# Mutating a nanobody against bifunctional PutA

The target, from the bifunctional PutA protein of Gammaproteobacteria: MLCLADDENDLLIQLAAVLAVGSSAVWPETDISKPLRARLPKDVQARIKLIPDWTKDEVIFDAVLHHGDSDQLRAICQQIAQRSGAIVGVNGLSHGETNVPLERLVIERALSVNTAAAGGNASLMTIG

Our starting nanobody, numbered sequentially along its chain: EVQLVESGGGLVQAGGSLRLSCVASGITIEGNWLAWYRQPPGNERDWVATIVKDLKVSADSVKGRFTVSRDNAKNTLYLQMNSLEPEDTATYYCWDMKHQIWGQGTLVTVSS

The predicted pose of the binder on its target:
């Protein structure tokens, strides 16, 4: 699951949601995310992959969590729409928001597997 | 002398309930990322539940049965465990991210 946030608290909120749905986190490698990952327990660190450039096609994720403003969210949605392969859902949250859509994240994880085999339905489920 | 002390473990029959406590001393737990972990006999520690700000989440294996909470006035983290199963047998630990410390653990044994 790709996790996009500008501060530690939002990354931790996203990480809690990732753990709750039994997934793994992909964190863009930054001056915030690198030291934060190192402060977590070893088993949690193993669930977090630091990636220098998440926009590369070989970087695999089944959903996106984004904390930020609407302009940032729109830019992320445009970048995700340009990727090859199955379309993944982008779940936007305001800074500090804790109401993470856990049920949607579970559905998106299951659908990204099926959509890779069947093609296309994830975009209709992630309109919002 | 920053310290986390777990308590409330013991022997319980399947279907029973327990509430674990983790009392912090020398630190304030408010606003921090706090977690419960468990280590089944002969296995590695597994994540159980986390609280960060107002967000409470738990592992799929315990979802709907275990609830994490905290009482900032008592500086205590709780884990309410309902509908216990033999697979829940483990030593339970609390963890505090801010100080990167573990408690010493409390043993929960669930008999069939």
């Amino acid at each position: 699951m790709l996790c996009l946030a500008d501060d530690e608290n939002d990354l931790l909120i996203q990480l809690a949601a990732v753990l709750a749905v039994g997934s793994s986190a992909v964190w863009p490698e930054t001056d915030i995310s690198k030291p934060l990952r190192a402060r977590l327990p070893k088993d949690v660190q193993a669930r977090i992959k630091l990636i220098p450039d998440w926009t590369k096609d070989e970087v695999i994720f089944d959903a996106v969590l984004h904390h930020g403003d609407s302009d940032q969210l729109r830019a992320i949605c445009q970048q995700i729409a340009q990727r090859s392969g199955a379309i993944v859902g982008v779940n936007g949250l305001s800074h500090g928001e804790t109401n993470v859509p856990l049920e949607r994240l579970v559905i998106e994880r299951a659908l990204s597997v099926n959509t890779a085999a069947a093609g296309g339905n994830a975009s209709l489920m992630t309109i919002g | 002398e920053v310290q986390l002390v777990e308590s409330g473990g013991g022997l319980v029959q399947a279907g029973g309930s327990l509430r674990l406590s983790c009392v912090a001393s020398g630190i304030t737990i408010e606003g921090n990322w706090l977690a419960w972990y468990r280590q089944p006999p002969g296995n590695e520690r597994d994540w159980v539940a986390t609280i960060v700000k107002d967000l409470k989440v738990s592992a799929d294996s315990v979802k709907g049965r275990f609830t994490v909470s905290r009482d900032n006035a008592k500086n205590t983290l709780y884990l309410q465990m309902n509908s216990l199963e033999p697979e829940d047998t483990a030593t339970y630990y609390c963890w505090d991210m801010k100080h990167q410390i573990w408690g010493q653990g409390t043993l929960v044994t669930v008999s069939s």

All structures and outcomes here are computed rather than measured, so real binding may differ.

## Step 1: K53→L, L55→N, S58→W

We begin in the binder's CDR2. K53 rests against target T98 and L55 against target A16, while S58 has no consistent partner.

Given these mutations, predicted binding drops, and the starting design remains the incumbent, our best so far. The variant cannot be placed reliably on the target. Polar asparagine may suit A16 less than leucine does, but we cannot separate the three changes.

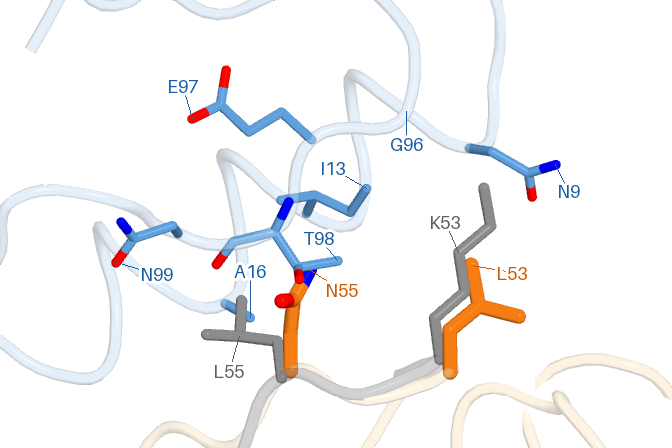
L55→N and K53→L are overlaid on the earlier pose, with old side chains gray, new ones orange, and target residues, including A16 and T98, blue. The close-ups each come from a single predicted structure, whose polar contacts are dashed; the text follows the consensus of the predictions, so the two can differ.

## Step 2: W33→D

W33, in CDR1, lies against the target's L12, L19 and L40. We swap it for aspartate.

The computed verdict is reduced binding. No dependable pose emerges, plausibly because a small, charged side chain cannot cover these leucines and is costly to strip of water.

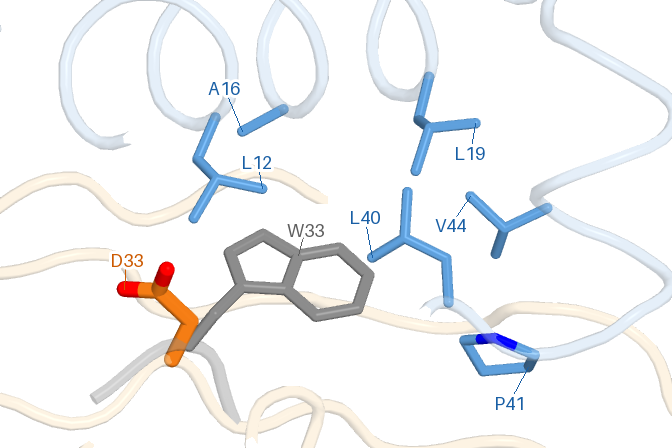
W33→D is overlaid on the earlier pose near target L12, L19 and L40.

## Step 3: D54→L

D54, in CDR2, only grazes target T98. Leucine replaces its charge with a hydrophobic group.

D54→L is predicted to be unfavorable for binding, and the binder's placement becomes uncertain. So light a contact hardly explains this; perhaps aspartate supports the loop's shape.

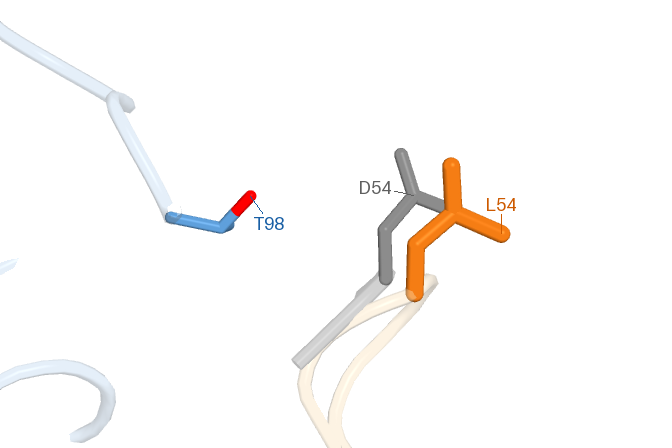
D54→L is overlaid on the earlier pose beside target T98.

## Step 4: S58→A, M97→L, H99→Y

M97, in CDR3, sits among the target's L12, L36 and L40. Neither S58 in CDR2 nor H99 in CDR3 holds a lasting contact.

This variant's predicted affinity is far higher, and it becomes the incumbent, with all three mutations carried forward. L97 meets target L12, R39 and L40, A58 brushes target A20, and Y99 finds no steady partner. Elsewhere, hydrogen bonds appear from binder Y37 to target D43 and from binder K53 to the backbone of target G96. Leucine, less flexible than methionine, may seat the binder better, though no mutation can take sole credit.

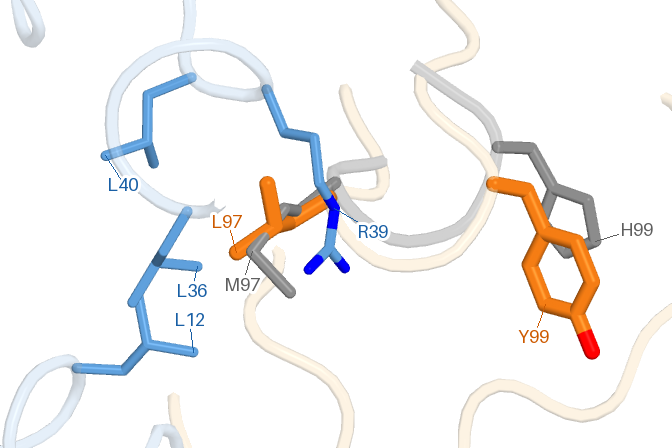
M97→L and H99→Y are shown with target L12, L36, R39 and L40.

## Step 5: D54→G, L55→R, L97→F

In the incumbent, D54 skims target T98, L55 nestles against target I13, A16 and T98, and L97 contacts target L12, R39 and L40.

If these mutations are introduced, binding is expected to weaken greatly. The model finds no convincing arrangement. A looser loop, a charge in a hydrophobic spot or an oversized ring could each contribute.

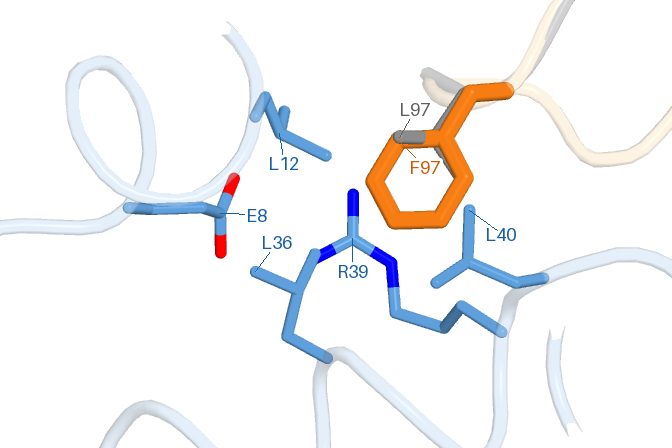
L97→F is overlaid on the earlier pose near target L12, R39 and L40.

## Step 6: V52→I, K53→R, L55→V

These CDR2 swaps are conservative. V52 touches target I13, K53 engages target G96 and T98, and L55 spans target I13, A16 and T98.

Against the target, this form is predicted to perform far worse than the incumbent. Its position is unresolved. Each residue keeps its chemical class, which suggests that length and branching matter here.

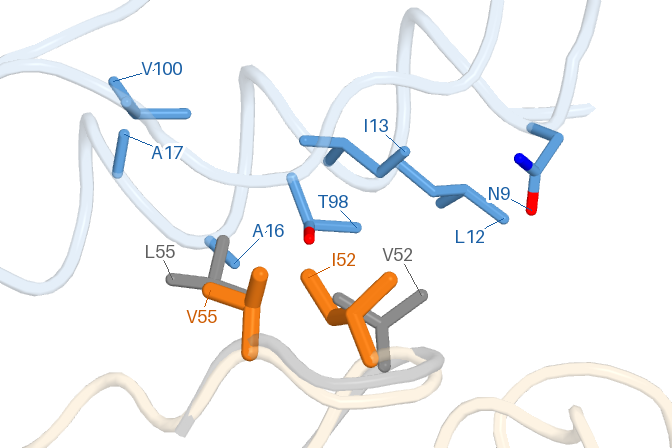
L55→V and V52→I are overlaid on the earlier pose near target I13, A16 and T98.

## Step 7: V57→L

V57, in CDR2, fits against A16 and A20 on a target helix. Leucine adds just one carbon.

With that addition, modelled binding drops sharply, and no trustworthy pose remains. Small alanines let the helix come close, probably leaving no room for a longer side chain.

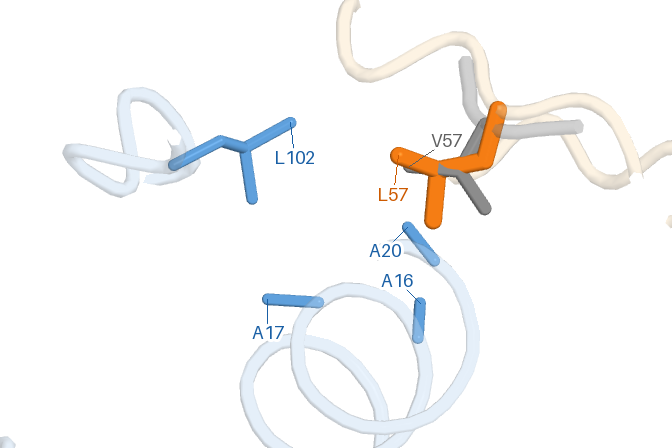
V57→L is shown with target A16, A17, A20 and L102.

## Step 8: A58→E

Next door, the binder's A58 lightly touches target A20. We make it glutamate.

The verdict is reduced predicted binding, so alanine stays. E58 has no stable target contact, although the backbone of binder W47 gains a hydrogen bond to target D43. The contacts do not clearly explain the loss; an unpaired charge at the rim may play a part.

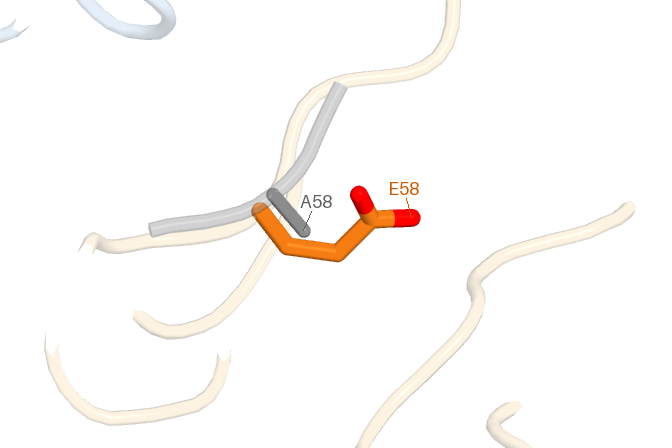
A58→E is shown with no target residue close enough to draw.

## Step 9: L55→Y, V57→L, L97→T

In CDR2, L55 and V57 together cover the target's I13, A16, A20 and T98. In CDR3, L97 leans on target L12, R39 and L40.

The combination is computed to be strongly unfavorable for binding, and it yields no well-defined complex. V57→L was very costly alone and may be explanation enough, so we learn little about the other two.

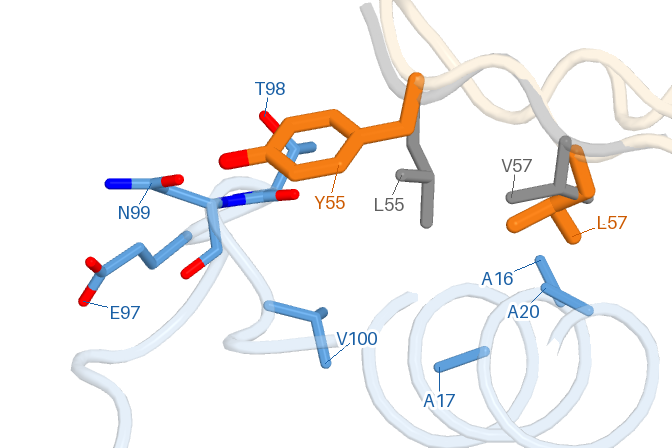
L55→Y and V57→L are overlaid on the earlier pose near target A16, A20 and T98.

## Step 10: K53→R, W95→T, L97→Y

The binder's K53 holds the target loop at G96 and T98. In CDR3, W95 lies on target P41, and L97 on target L12, R39 and L40.

This variant's modelled affinity is far lower than the incumbent's, and it docks differently. R53 now touches target P41 and forms a salt bridge with target D43. Y97 hydrogen-bonds to target N9 and meets target I13 and T98, while T95 has no regular partner. The new polar contacts apparently cannot repay the loss of the original packing.

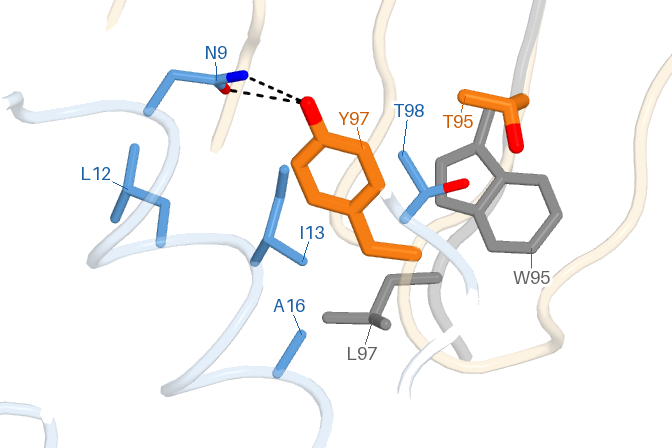
L97→Y and W95→T appear near target N9, I13 and T98, with the old binder laid onto the new pose.

## Step 11: W33→F, V52→F, W95→Y

Here we change one residue in each CDR. W33 currently contacts target L12 and L19, V52 target I13, and W95 target P41.

If all three go in, predicted binding weakens severely. The pose changes: F33 meets target L12, I13 and A16, F52 meets target L15, A16 and L19, and Y95 hydrogen-bonds to the backbone of target T98. The extra bulk at 52 may force this shift, but that mutation is not tested alone.

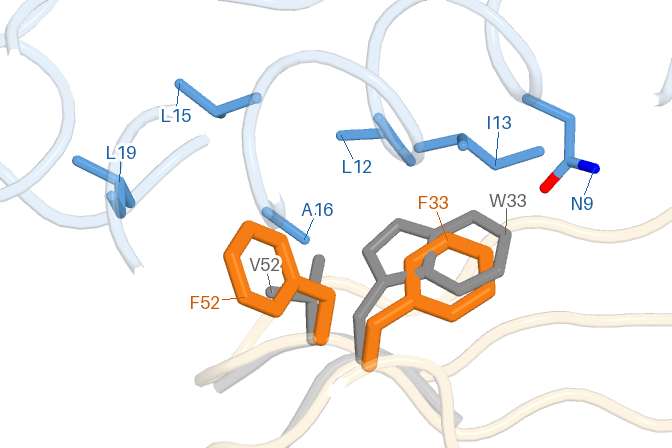
W33→F and V52→F appear near target L12, I13, A16 and L19, with the old binder laid onto the new pose.

## Step 12: D54→P, L55→F, K98→I

The binder's L55 presses on target I13, A16 and T98. Its neighbor D54 just reaches target T98, and K98 in CDR3 just reaches target R39.

In the prediction, this form performs far worse than the incumbent and has no settled placement. Proline may distort CDR2, or phenylalanine may crowd the helix; a cost from K98→I is also possible.

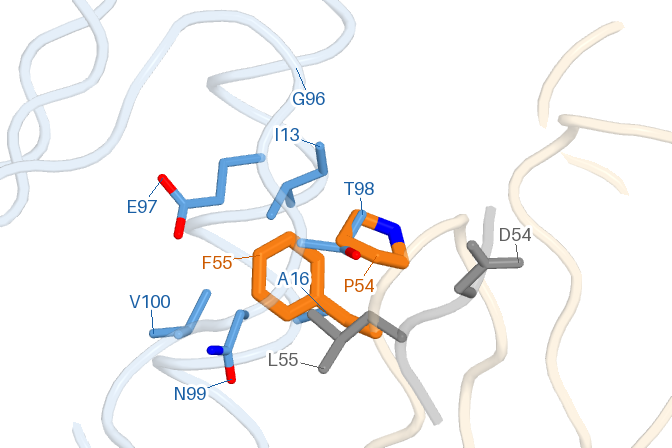
L55→F and D54→P are overlaid on the earlier pose near target I13, A16 and T98.

## Step 13: V52→L, D54→S, W95→L

The binder's V52 sits on target I13, D54 grazes target T98, and W95 covers target P41.

Given these mutations, expected binding falls steeply, leaving no reliable contacts to inspect. Aromatic rings stack well on proline, so losing tryptophan is one plausible cause, and lengthening residue 52 is another.

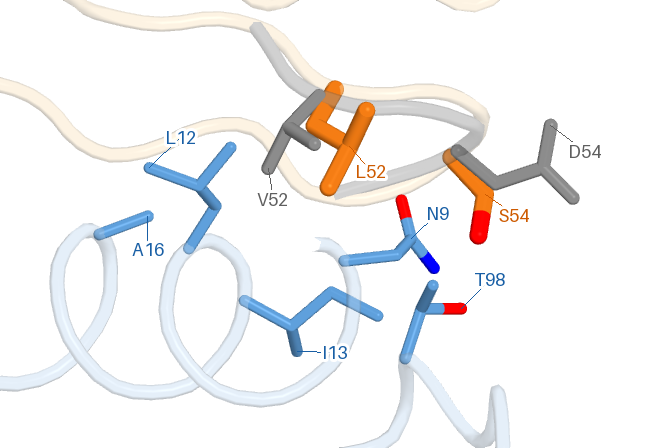
V52→L and D54→S are overlaid on the earlier pose near target I13 and T98.

## Step 14: W33→F

Now we take one mutation from step 11 alone. The binder's W33, against target L12 and L19, gives way to a smaller aromatic residue.

The computed verdict is improved binding, and this variant becomes the incumbent. F33 keeps target L12 and trades L19 for L15. The compact, nonpolar ring probably fits these leucines more neatly. The loss in step 11 therefore seems to involve the accompanying mutations.

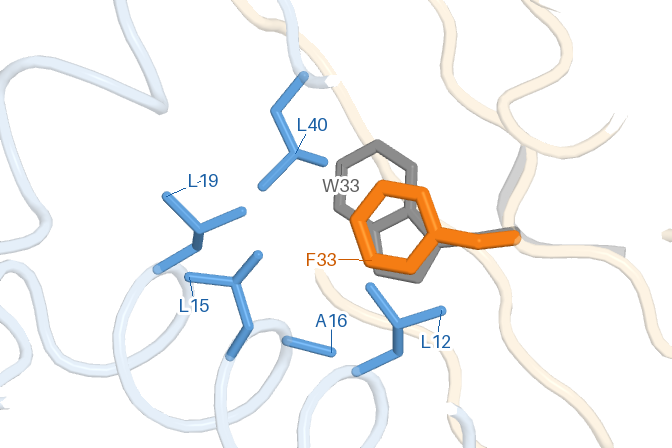
W33→F is shown with target L12, L15 and L19.

## Step 15: F33→P

We replace that same binder ring, resting on target L12 and L15, with proline.

F33→P is predicted to be highly unfavorable for binding, with no credible docking. Proline likely reaches too little of the leucine patch, and it may also strain the backbone.

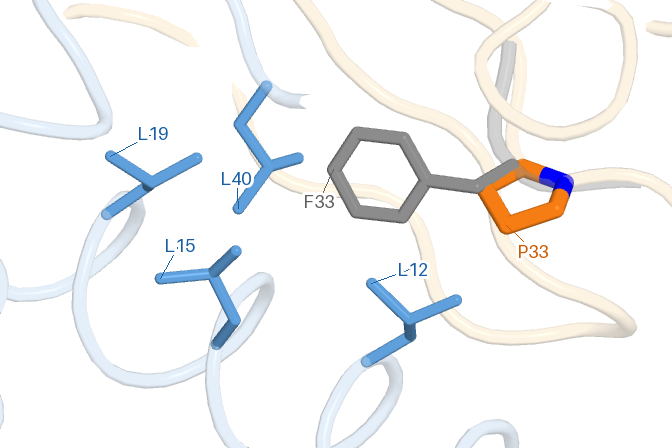
F33→P is overlaid on the earlier pose near target L12, L15, L19 and L40.

## Step 16: L34→M

L34, in CDR1, makes no sustained contact with the target. Methionine is similarly hydrophobic but unbranched.

The variant's predicted affinity is higher, making it the incumbent. M34 has no sustained contact either, so the contacts do not explain the gain. It might adjust the binder's internal packing beside F33.

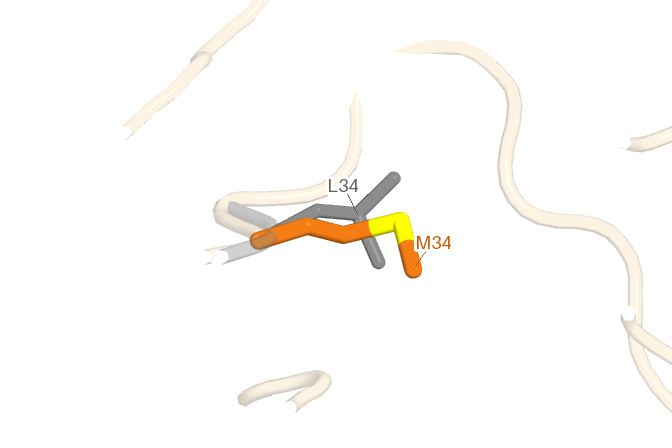
L34→M is shown with no target residue near enough to draw.

## Step 17: L55→R

The binder's L55 lies between the target helix at I13 and A16 and the target loop at T98. This time arginine goes in alone.

If L55→R is introduced, binding is expected to weaken drastically. The model cannot position the variant with confidence. A long, charged side chain probably fits this largely nonpolar site poorly, which could also account for step 5.

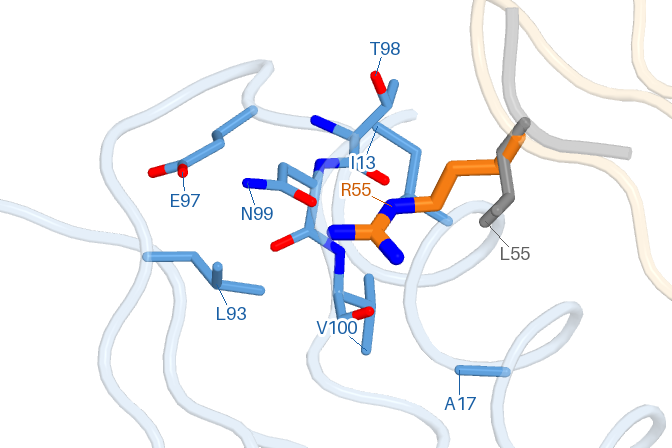
L55→R is overlaid on the earlier pose near target I13, A17, T98 and V100.

## Step 18: F33→Y

The binder's F33 contacts target L12 and L15. Tyrosine adds a hydroxyl to its ring.

Against the target, this form is predicted to perform on a par with the incumbent, so phenylalanine stays. Y33 keeps both partners and also reaches target L40. The ring seems to do the work, with the hydroxyl merely tolerated.

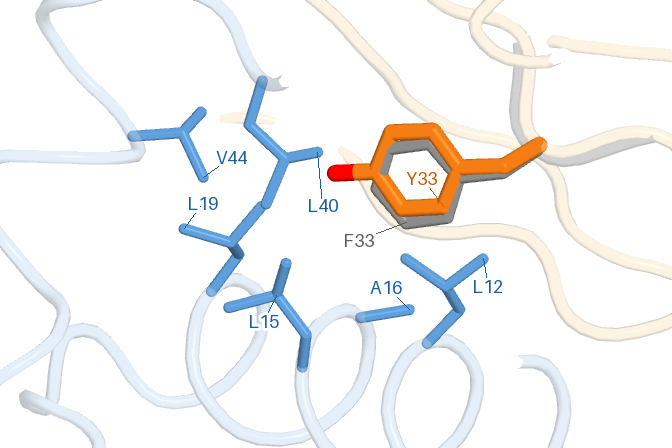
F33→Y is shown with target L12, L15 and L40.

## W33→F, L34→M, S58→A, M97→L and H99→Y together

Our best design overall carries these five mutations: EVQLVESGGGLVQAGGSLRLSCVASGITIEGNFMAWYRQPPGNERDWVATIVKDLKVAADSVKGRFTVSRDNAKNTLYLQMNSLEPEDTATYYCWDLKYQIWGQGTLVTVSS

It is predicted to bind far better than the start, and its interface is modelled with confidence.

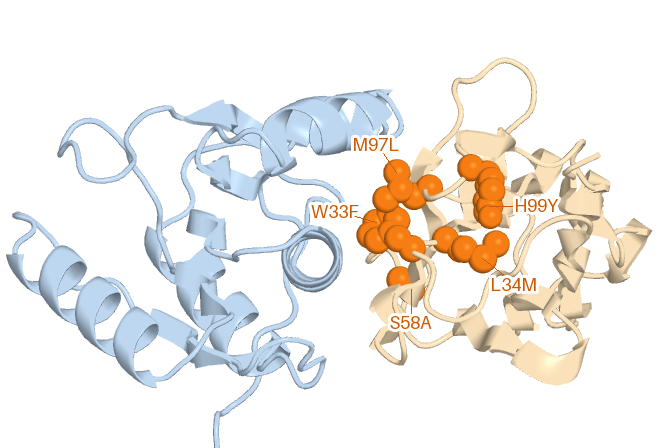
The whole final complex shows the target in pale blue, the binder in pale orange, and side chains that differ from the start as orange spheres.

So what does this target want? The predictions favor closely fitted hydrophobic side chains against its helices. At binder position 33, that means phenylalanine or tyrosine on target L12 and L15. In CDR2, it means V52, L55 and V57 along target L12, I13, A16 and A20. Binder L97 covers target L12, R39 and L40, and binder W95 covers target L40 and P41, though both positions are tested only in combinations. The untested framework residues W47 and W102 add packing on target L19 and P41, respectively.

Hydrogen bonds border this core, from binder Y37 to target D43, binder D54 to target T98, and binder K53 and K63 to the target backbone at G96 and A20, respectively. The predictions also favor methionine over leucine at binder position 34, and alanine over glutamate at 58.

They argue against aspartate or proline at binder position 33, leucine at 54, arginine at 55, and even the extra carbon of leucine at 57.